# Editing a minibinder against HPr kinase

The binder covers a mostly helical surface of HPr kinase from Alphaproteobacteria. A methionine-rich hydrophobic patch lies between a basic region on one side and a short polar loop on the other. All structures and changes in binding described here are computed predictions, not measurements.

Target sequence: MNEFQANGGSNGSHNGGAGNGADGGDGALRRELQIVNKRGLHARASAKFVMLAETFEADITVSRCGETVGGTSIMGLMMLAAAPGTSIEIAASGPQAQEAMEALSALVADRFGEGE

Starting binder, 74 residues: SDSEPEEKFRKMKEEFIAILEEYAKSKGKGNMEIYKKYMKVLREILIELDPNDEEDMEILKVAKRNMTKDILNQ

In silico complex, binder last:
């Protein structure tokens, strides 16, 4: 028998943000972004992402097709193989999660500063 | 005579490769599939980056730090 008491009270709180009580889930902000630059998450694009992410006090992860990598790992991002027209999911948590999410979203939308 | 940007870039490339080769030799730490992915991506980085570009030199430094951390935490 589970000896552990059910002091857990209200449950069902984490399912992508909704649930009973409108709790935002696990405290992580999540956003799906489309890759729009010509070369996708190649070395220079991945580096710009990482160098920007590192300036925030936030934990960043990036996911694609069921694989998740650290948002501060250049080679991890490249291993996602996110080509133009594909999407990634960014998850951000921590004291500057919102600022990081906005900055990273803007970078991706700006084609990582590449003219194409 | 001062170090040339190309010599510094080449030396960092050699350090990068040495780290991955050490990882492959350790085998107890790695999944061979993961090693192959790291080698493929490293090759792409080394082809893309220009040794005469200071930003590319910074990218290589950051990539080496990231990879070293990733491998040590496996």
């Amino acid at each position: 028998m589970n000896e552990f008491q059910a002091n857990g009270g209200s449950n069902g709180s984490h399912n992508g943000g909704a649930g009973n009580g409108a709790d935002g889930g696990d405290g992580a902000l999540r956003r799906e972004l489309q890759i729009v630059n010509k070369r996708g998450l190649h070395a220079r694009a991945s580096a710009k992402f990482v160098m920007l992410a590192e300036t925030f006090e936030a934990d960043i992860t990036v996911s694609r097709c069921g694989e998740t990598v650290g948002g501060t790992s250049i080679m991890g991002l490249m291993m996602l193989a996110a080509a133009p027209g594909t999407s990634i999911e960014i998850a951000a948590s921590g004291p500057q999660a919102q600022e990081a999410m906005e900055a990273l979203s803007a970078l991706v939308a700006d084609r990582f500063g590449e003219g194409e | 005579s001062d170090s040339e940007p190309e010599e510094k870039f080449r030396k960092m490339k050699e350090e990068f490769i040495a780290i991955l080769e050490e990882y492959a030799k350790s085998k107890g730490k790695g999944n061979m599939e993961i090693y192959k992915k790291y080698m493929k991506v490293l090759r792409e980085i080394l082809i893309e980056l220009d040794p005469n570009d200071e930003e590319d030199m910074e990218i290589l430094k950051v990539a080496k730090r990231n990879m070293t951390k990733d491998i040590l935490n496996q």

The binder's second helix meets the target's Met75, Met78 and Met79, and its end reaches Arg39, His42, Ala43 and Arg44. The third helix runs from the target's Arg44 past Met51 to Thr72, Ser73 and Ile74. Each mutant is made from and compared with the template, the best design so far.

## 1. E44R + I59M + R65Q

The binder's Glu44 only grazes the target's Met78, while Ile59 rests on target Arg44 and Ala47, and Arg65 forms a salt bridge with target Glu54.

The combination is predicted to be very harmful. The new arginine lies against Met78, but Met59 misses Ala47 and Gln65 finds no lasting partner. The binder's Val62 and Ala63 leave target Ile74, and its Glu48 loses a salt bridge to target Arg39. These scattered losses may add up, though no single edit can be blamed.

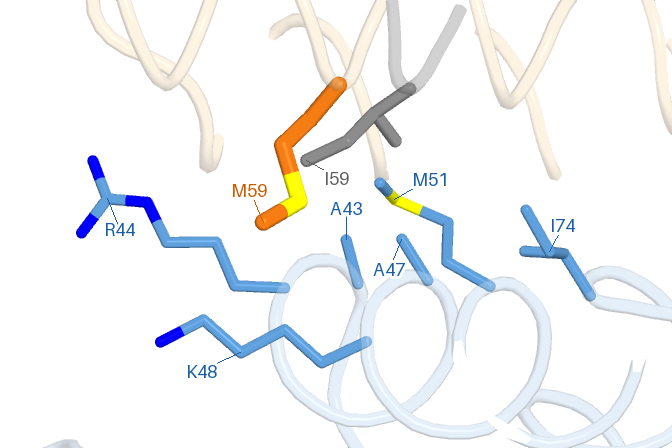
I59M near target Arg44, Ala47 and Ile74, with the old side chain gray, the new one orange and target residues blue. These views use one predicted model apiece and draw its polar contacts as dashes; the text counts only contacts that most of the models share.

## 2. K37Y

The binder's Lys37, on the second helix, leans on the target's Met79.

Tyrosine here is predicted to be harmful. It keeps that contact, covers target Met75 and hydrogen-bonds to its backbone. However, binder residues Tyr38, Ile45 and Val62 lose their contacts with Met79, Met78 and Ile74, respectively. The ring may win its place by displacing established packing.

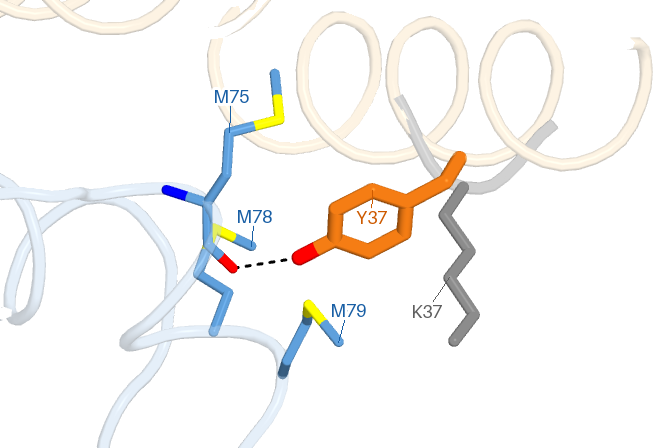
K37Y beside target Met75, Met78 and Met79, with the old binder laid onto the new pose.

## 3. K37R + Y38I + E48I

The binder's Lys37 touches target Met79, and Tyr38 touches Met75 and Met79. Its Glu48 forms salt bridges with target Arg39 and Arg44, and hydrogen bonds with His42 and the backbone of Ala43 and Arg44.

The predicted effect is severely harmful. Arg37 gains a hydrogen bond to the Met79 backbone, but Ile38 no longer reaches Met75, and Ile48 merely brushes the arginines. Losing the carboxylate is a likely cost, since isoleucine's side chain cannot accept hydrogen bonds, but the other edits may contribute.

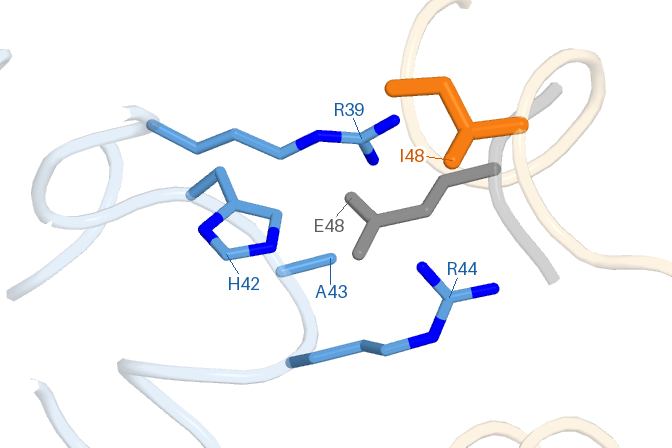
E48I among target Arg39, His42, Ala43 and Arg44.

## 4. N66H

Asn66, on the binder's third helix, hydrogen-bonds to the backbone of target Thr72 and Ile74 and sits against Ser73.

This edit alone is predicted to be very harmful. Histidine keeps the Thr72 bond and reaches target Val50 and Glu54, but loses the Ile74 bond and the Ser73 contact. A short amide, able to donate and accept hydrogen bonds, probably fits this backbone better than a bulkier side chain.

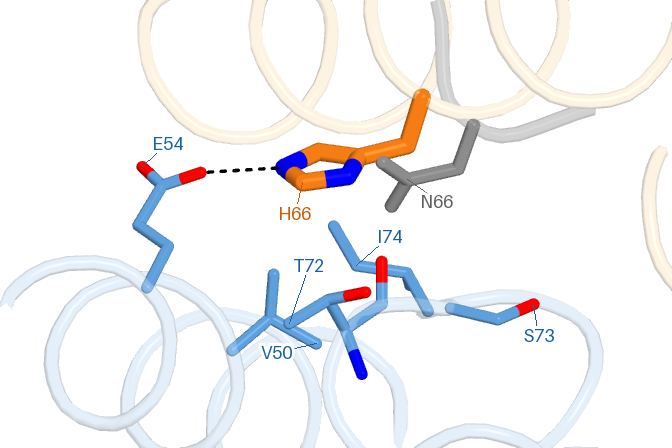
N66H with target Val50, Glu54, Thr72, Ser73 and Ile74.

## 5. K37R + E48Y + A63R

The binder's Lys37 contacts target Met79, Glu48 bonds to the His42–Arg44 segment and Arg39, and Ala63 sits against Ile74.

Together the edits are predicted to be highly harmful. No reliable binding pose emerges, so new contacts cannot be assigned. Removing an acid from the basic site and putting a long cation beside a hydrophobic residue are both plausible causes.

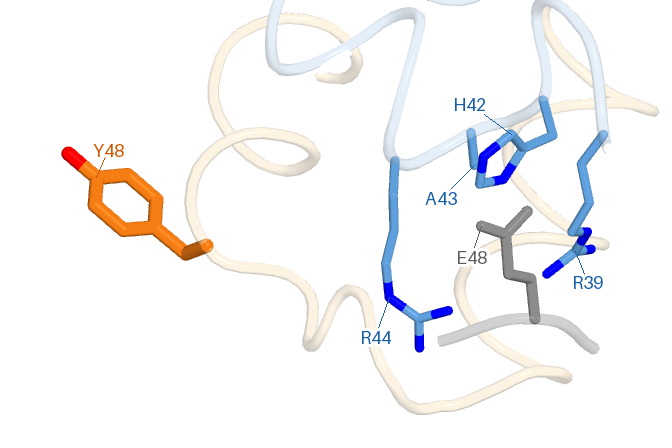
E48Y near target Arg39, His42, Ala43 and Arg44, with the mutant laid onto the template's pose.

## 6. K11D

Lys11, on the binder's first helix, has no persistent contact with the target.

Reversing its charge is predicted to be helpful, and this mutant becomes the template. Asp11 also stays clear of the target, so contacts do not explain the gain. A more negative binder might suit the basic region, but that is conjecture.

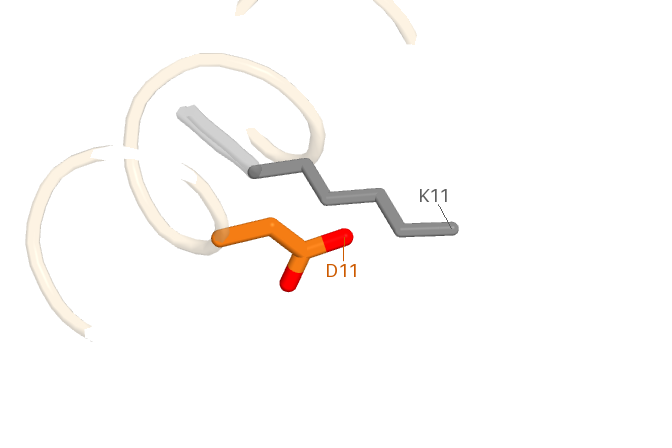
K11D, with no target residue close enough to be drawn.

## 7. D70L

Asp70, late in the binder's third helix, hydrogen-bonds to the target's Ser73.

Leucine is predicted to be harmful. It makes no stable target contact, binder Asn66 loses its bond to Thr72, and binder Ile45 and Met67 come away from Met75. The serine hydroxyl seems to need a polar partner, whose bond may also steady the neighboring contacts.

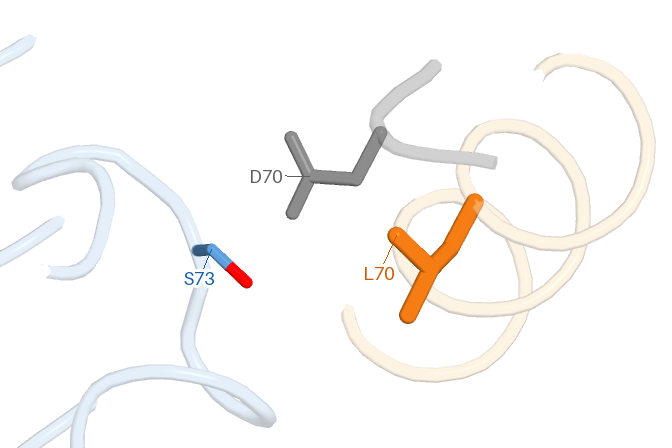
D70L beside target Ser73.

## 8. I45E

The binder's Ile45, on the second helix, lies against the target's Met75 and Met78.

The prediction for glutamate is strongly harmful. It keeps Met78, touches target His42 and bonds to the Ala43 backbone, but leaves Met75. Meanwhile binder Glu48 loses its His42 hydrogen bond and its packing against Ala43 and Arg44. The added acid probably competes with Glu48 while placing a charge against a hydrophobic patch.

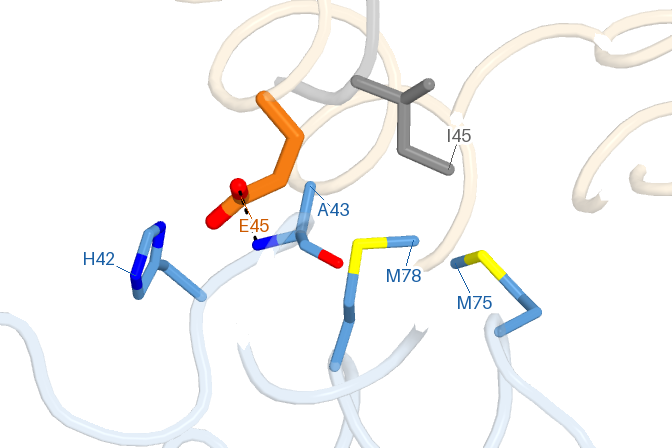
I45E among target His42, Ala43, Met75 and Met78.

## 9. Y38L + I45T + N66Q

The binder's Tyr38 covers target Met75 and Met79, Ile45 covers Met75 and Met78, and Asn66 bonds to the Thr72 and Ile74 backbone.

This set is predicted to be very harmful. Leu38 retains only Met79, and Thr45 scarcely reaches the target. Gln66 preserves both backbone bonds, although binder Asp70 loses Ser73 and Glu48 loses its Arg44 salt bridge. Thinner coverage of the methionines is a likely cause, and glutamine's own effect remains unresolved.

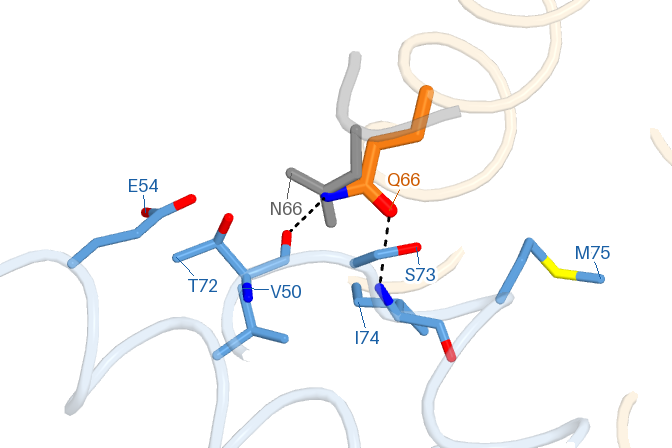
N66Q near target Thr72, Ser73, Ile74 and Met75.

## 10. L60M + D70E

Both positions are on the binder's third helix. Leu60 makes no regular target contact, and Asp70 hydrogen-bonds to target Ser73.

The pair is predicted to be helpful and is carried into the template. Glu70 keeps the Ser73 bond, while Met60 stays off the target. Binder Glu55 gains a salt bridge with target Lys48, and Asn66 settles against Ile74, though Phe16 leaves target Met75 and Lys37 and Tyr38 leave Met79. The longer acid may let the helix sit more favorably, but its share cannot be separated from that of Met60.

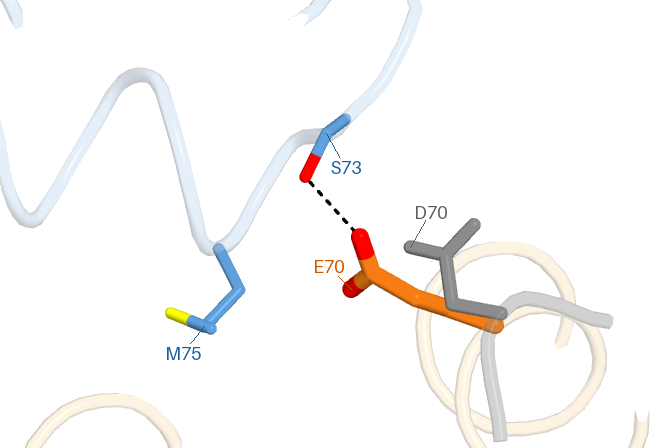
D70E with target Ser73 and Met75, the old binder laid onto the new pose.

## 11. N66R

The binder's Asn66 now rests on target Ile74 while bonding to the backbone there and at Thr72.

Arginine is predicted to be severely harmful. It keeps the Thr72 bond and forms a salt bridge with target Glu54, as does binder Arg65, but it gives up Ile74. As with histidine, reaching Glu54 apparently does not make up for a poorer fit to the backbone.

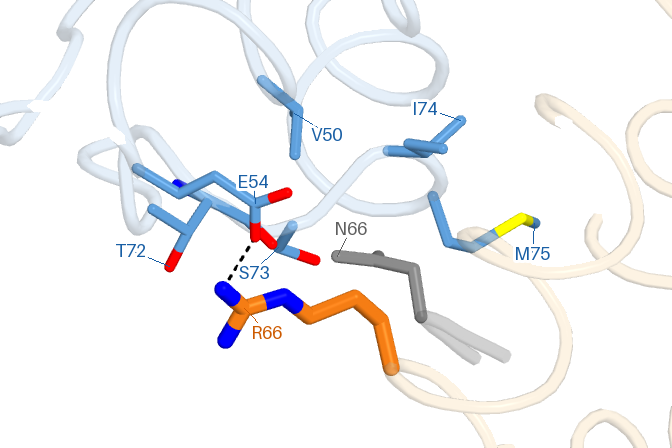
N66R with target Glu54, Thr72, Ser73 and Ile74.

## 12. K8L + E48T

The binder's Lys8 has no consistent target partner. Its Glu48 engages target Arg39, His42, Ala43 and Arg44.

These edits are predicted to be very harmful. Leu8 remains outside the interface. Thr48 still touches Ala43 and Arg44 and keeps a hydrogen bond through its own backbone, but the carboxylate's bonds are gone. Short, neutral threonine is the likelier cause, although an indirect effect of Leu8 cannot be excluded.

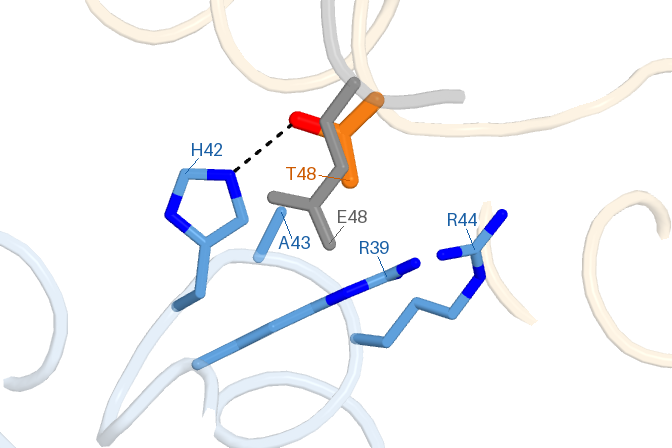
E48T beside target Arg39, His42, Ala43 and Arg44.

## 13. E48F + E55S + N66K

The binder's Glu48 holds the target's His42–Arg44 segment and Arg39, Glu55 pairs with target Lys48, and Asn66 bonds to the Thr72 and Ile74 backbone.

The predicted result is highly harmful, and the complex cannot be modelled with confidence. Stripping acids from the basic region while replacing the amide probably weakens both ends of the interface.

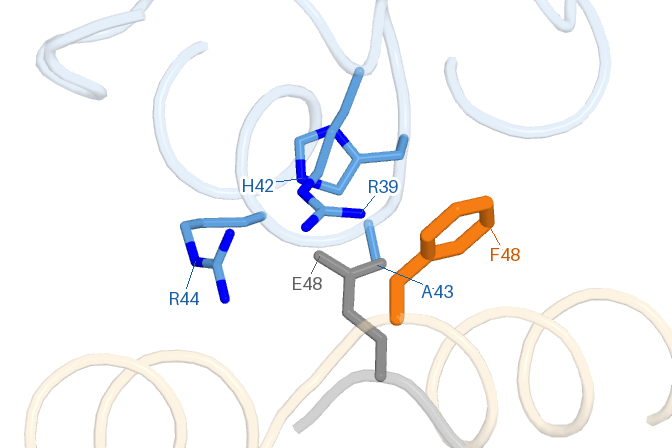
E48F near target Arg39, His42, Ala43 and Arg44.

## 14. V41I + D56A + K64V

The binder's Val41 nestles among target Met75, Met78 and Met79. Asp56 forms a salt bridge with target Arg44, and Lys64 has no steady partner.

This mutant is predicted to be helpful and takes over as the template. Ile41 touches the same methionines, perhaps filling the space better with its extra carbon. Ala56 hardly meets Arg44, which now pairs with binder Asp53 and Glu55, and Val64 stays off the target. Binder Glu48 loses its salt bridges but keeps its bonds to His42 and the nearby backbone, suggesting that these matter more. No edit can be credited individually.

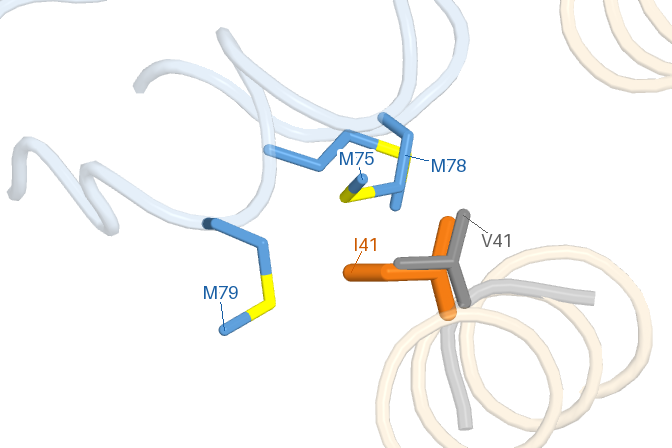
V41I against target Met75, Met78 and Met79.

## 15. E15G + I45E + E48T

The binder's Glu15 has no lasting target contact, Ile45 touches target Met78, and Glu48 bonds to His42 and the backbone of Ala43 and Arg44.

The combination is predicted to be strongly harmful, yielding no dependable pose. An acid at 45 does not appear to stand in for the one at 48, and glycine may also loosen the first helix.

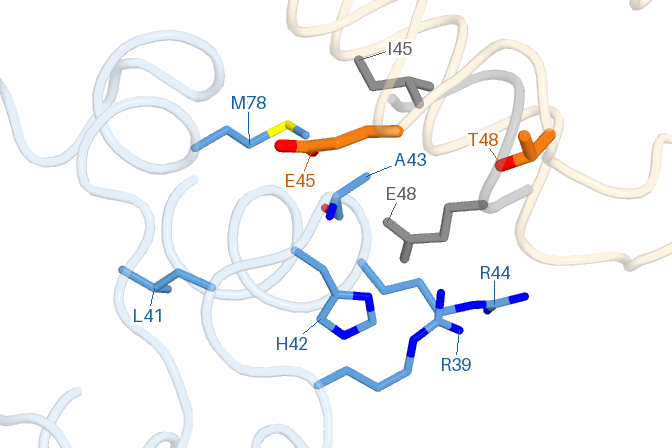
I45E + E48T near target His42, Ala43, Arg44 and Met78, with the mutant laid onto the template's pose.

## 16. I45E + A56D

The binder's Ile45 contacts target Met78, while Ala56 only skims target Arg44.

Adding these acids is predicted to be very harmful. Asp56 recovers its Arg44 salt bridge, and Glu45 pairs with target Arg39 while touching His42 and Met78. Yet binder Glu48 loses its bonds to the Ala43 and Arg44 backbone. This echoes I45E alone and again suggests competition between neighboring carboxylates.

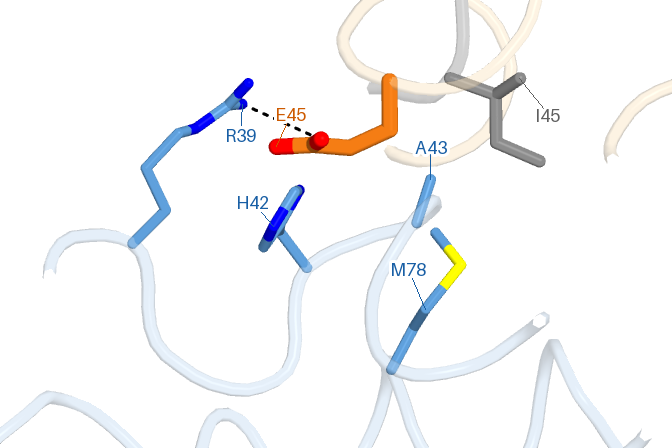
I45E with target Arg39, His42, Ala43 and Met78.

## 17. E48T + N66R

The binder's Glu48 bonds to the target's His42–Arg44 segment, and Asn66 to the backbone of Thr72 and Ile74.

Replacing both is predicted to be severely harmful. Thr48 makes only glancing contact. Arg66 touches target Val50 and Ile74 and pairs with Glu54, but makes neither backbone bond. Binder Ile41 also leaves Met79, and Met67 leaves Met75. The loss of backbone hydrogen bonds at both ends probably outweighs the new salt bridge.

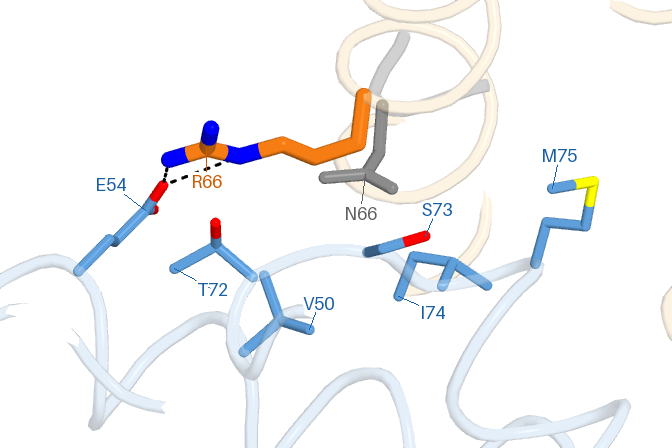
N66R near target Val50, Glu54, Thr72 and Ile74.

## The best design

Mutant 14 is the best overall, carrying K11D + V41I + D56A + L60M + K64V + D70E. Its interface is modelled with confidence, and it is predicted to bind far better than the starting design.

Final sequence: SDSEPEEKFRDMKEEFIAILEEYAKSKGKGNMEIYKKYMKILREILIELDPNDEEAMEIMKVAVRNMTKEILNQ

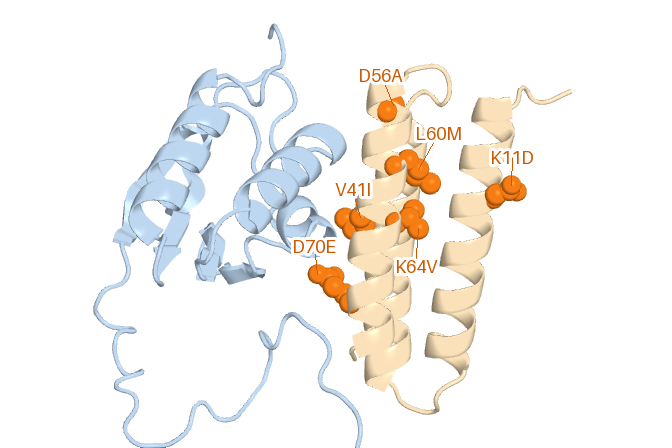
The final complex, with the target pale blue, the binder pale orange and side chains that differ from the start shown as orange spheres.

## What this target wants

The predictions favor a hydrophobic center flanked by well-fitted polar groups. Binder Tyr38, Ile41, Ile45 and Met67 cover the target's methionine patch, while Ile59, Val62 and Ala63 supply nonpolar contacts with target Ala47, Met51 and Ile74.

At one end, they favor glutamate at binder position 48, bonded to target His42 and the Ala43 and Arg44 backbone. Every mutant lacking it fares much worse, although each carries other edits too. Nearby acids, finally Asp53 and Glu55, serve the target's Arg44 and Lys48. At the other end, they favor asparagine at 66 for the Thr72 and Ile74 backbone, and an acid at 70 for Ser73.

The predictions argue against glutamate at binder position 45, tyrosine at 37, histidine or arginine at 66, and leucine at 70. On this surface, a new salt bridge is not expected to repay the loss of backbone hydrogen bonds.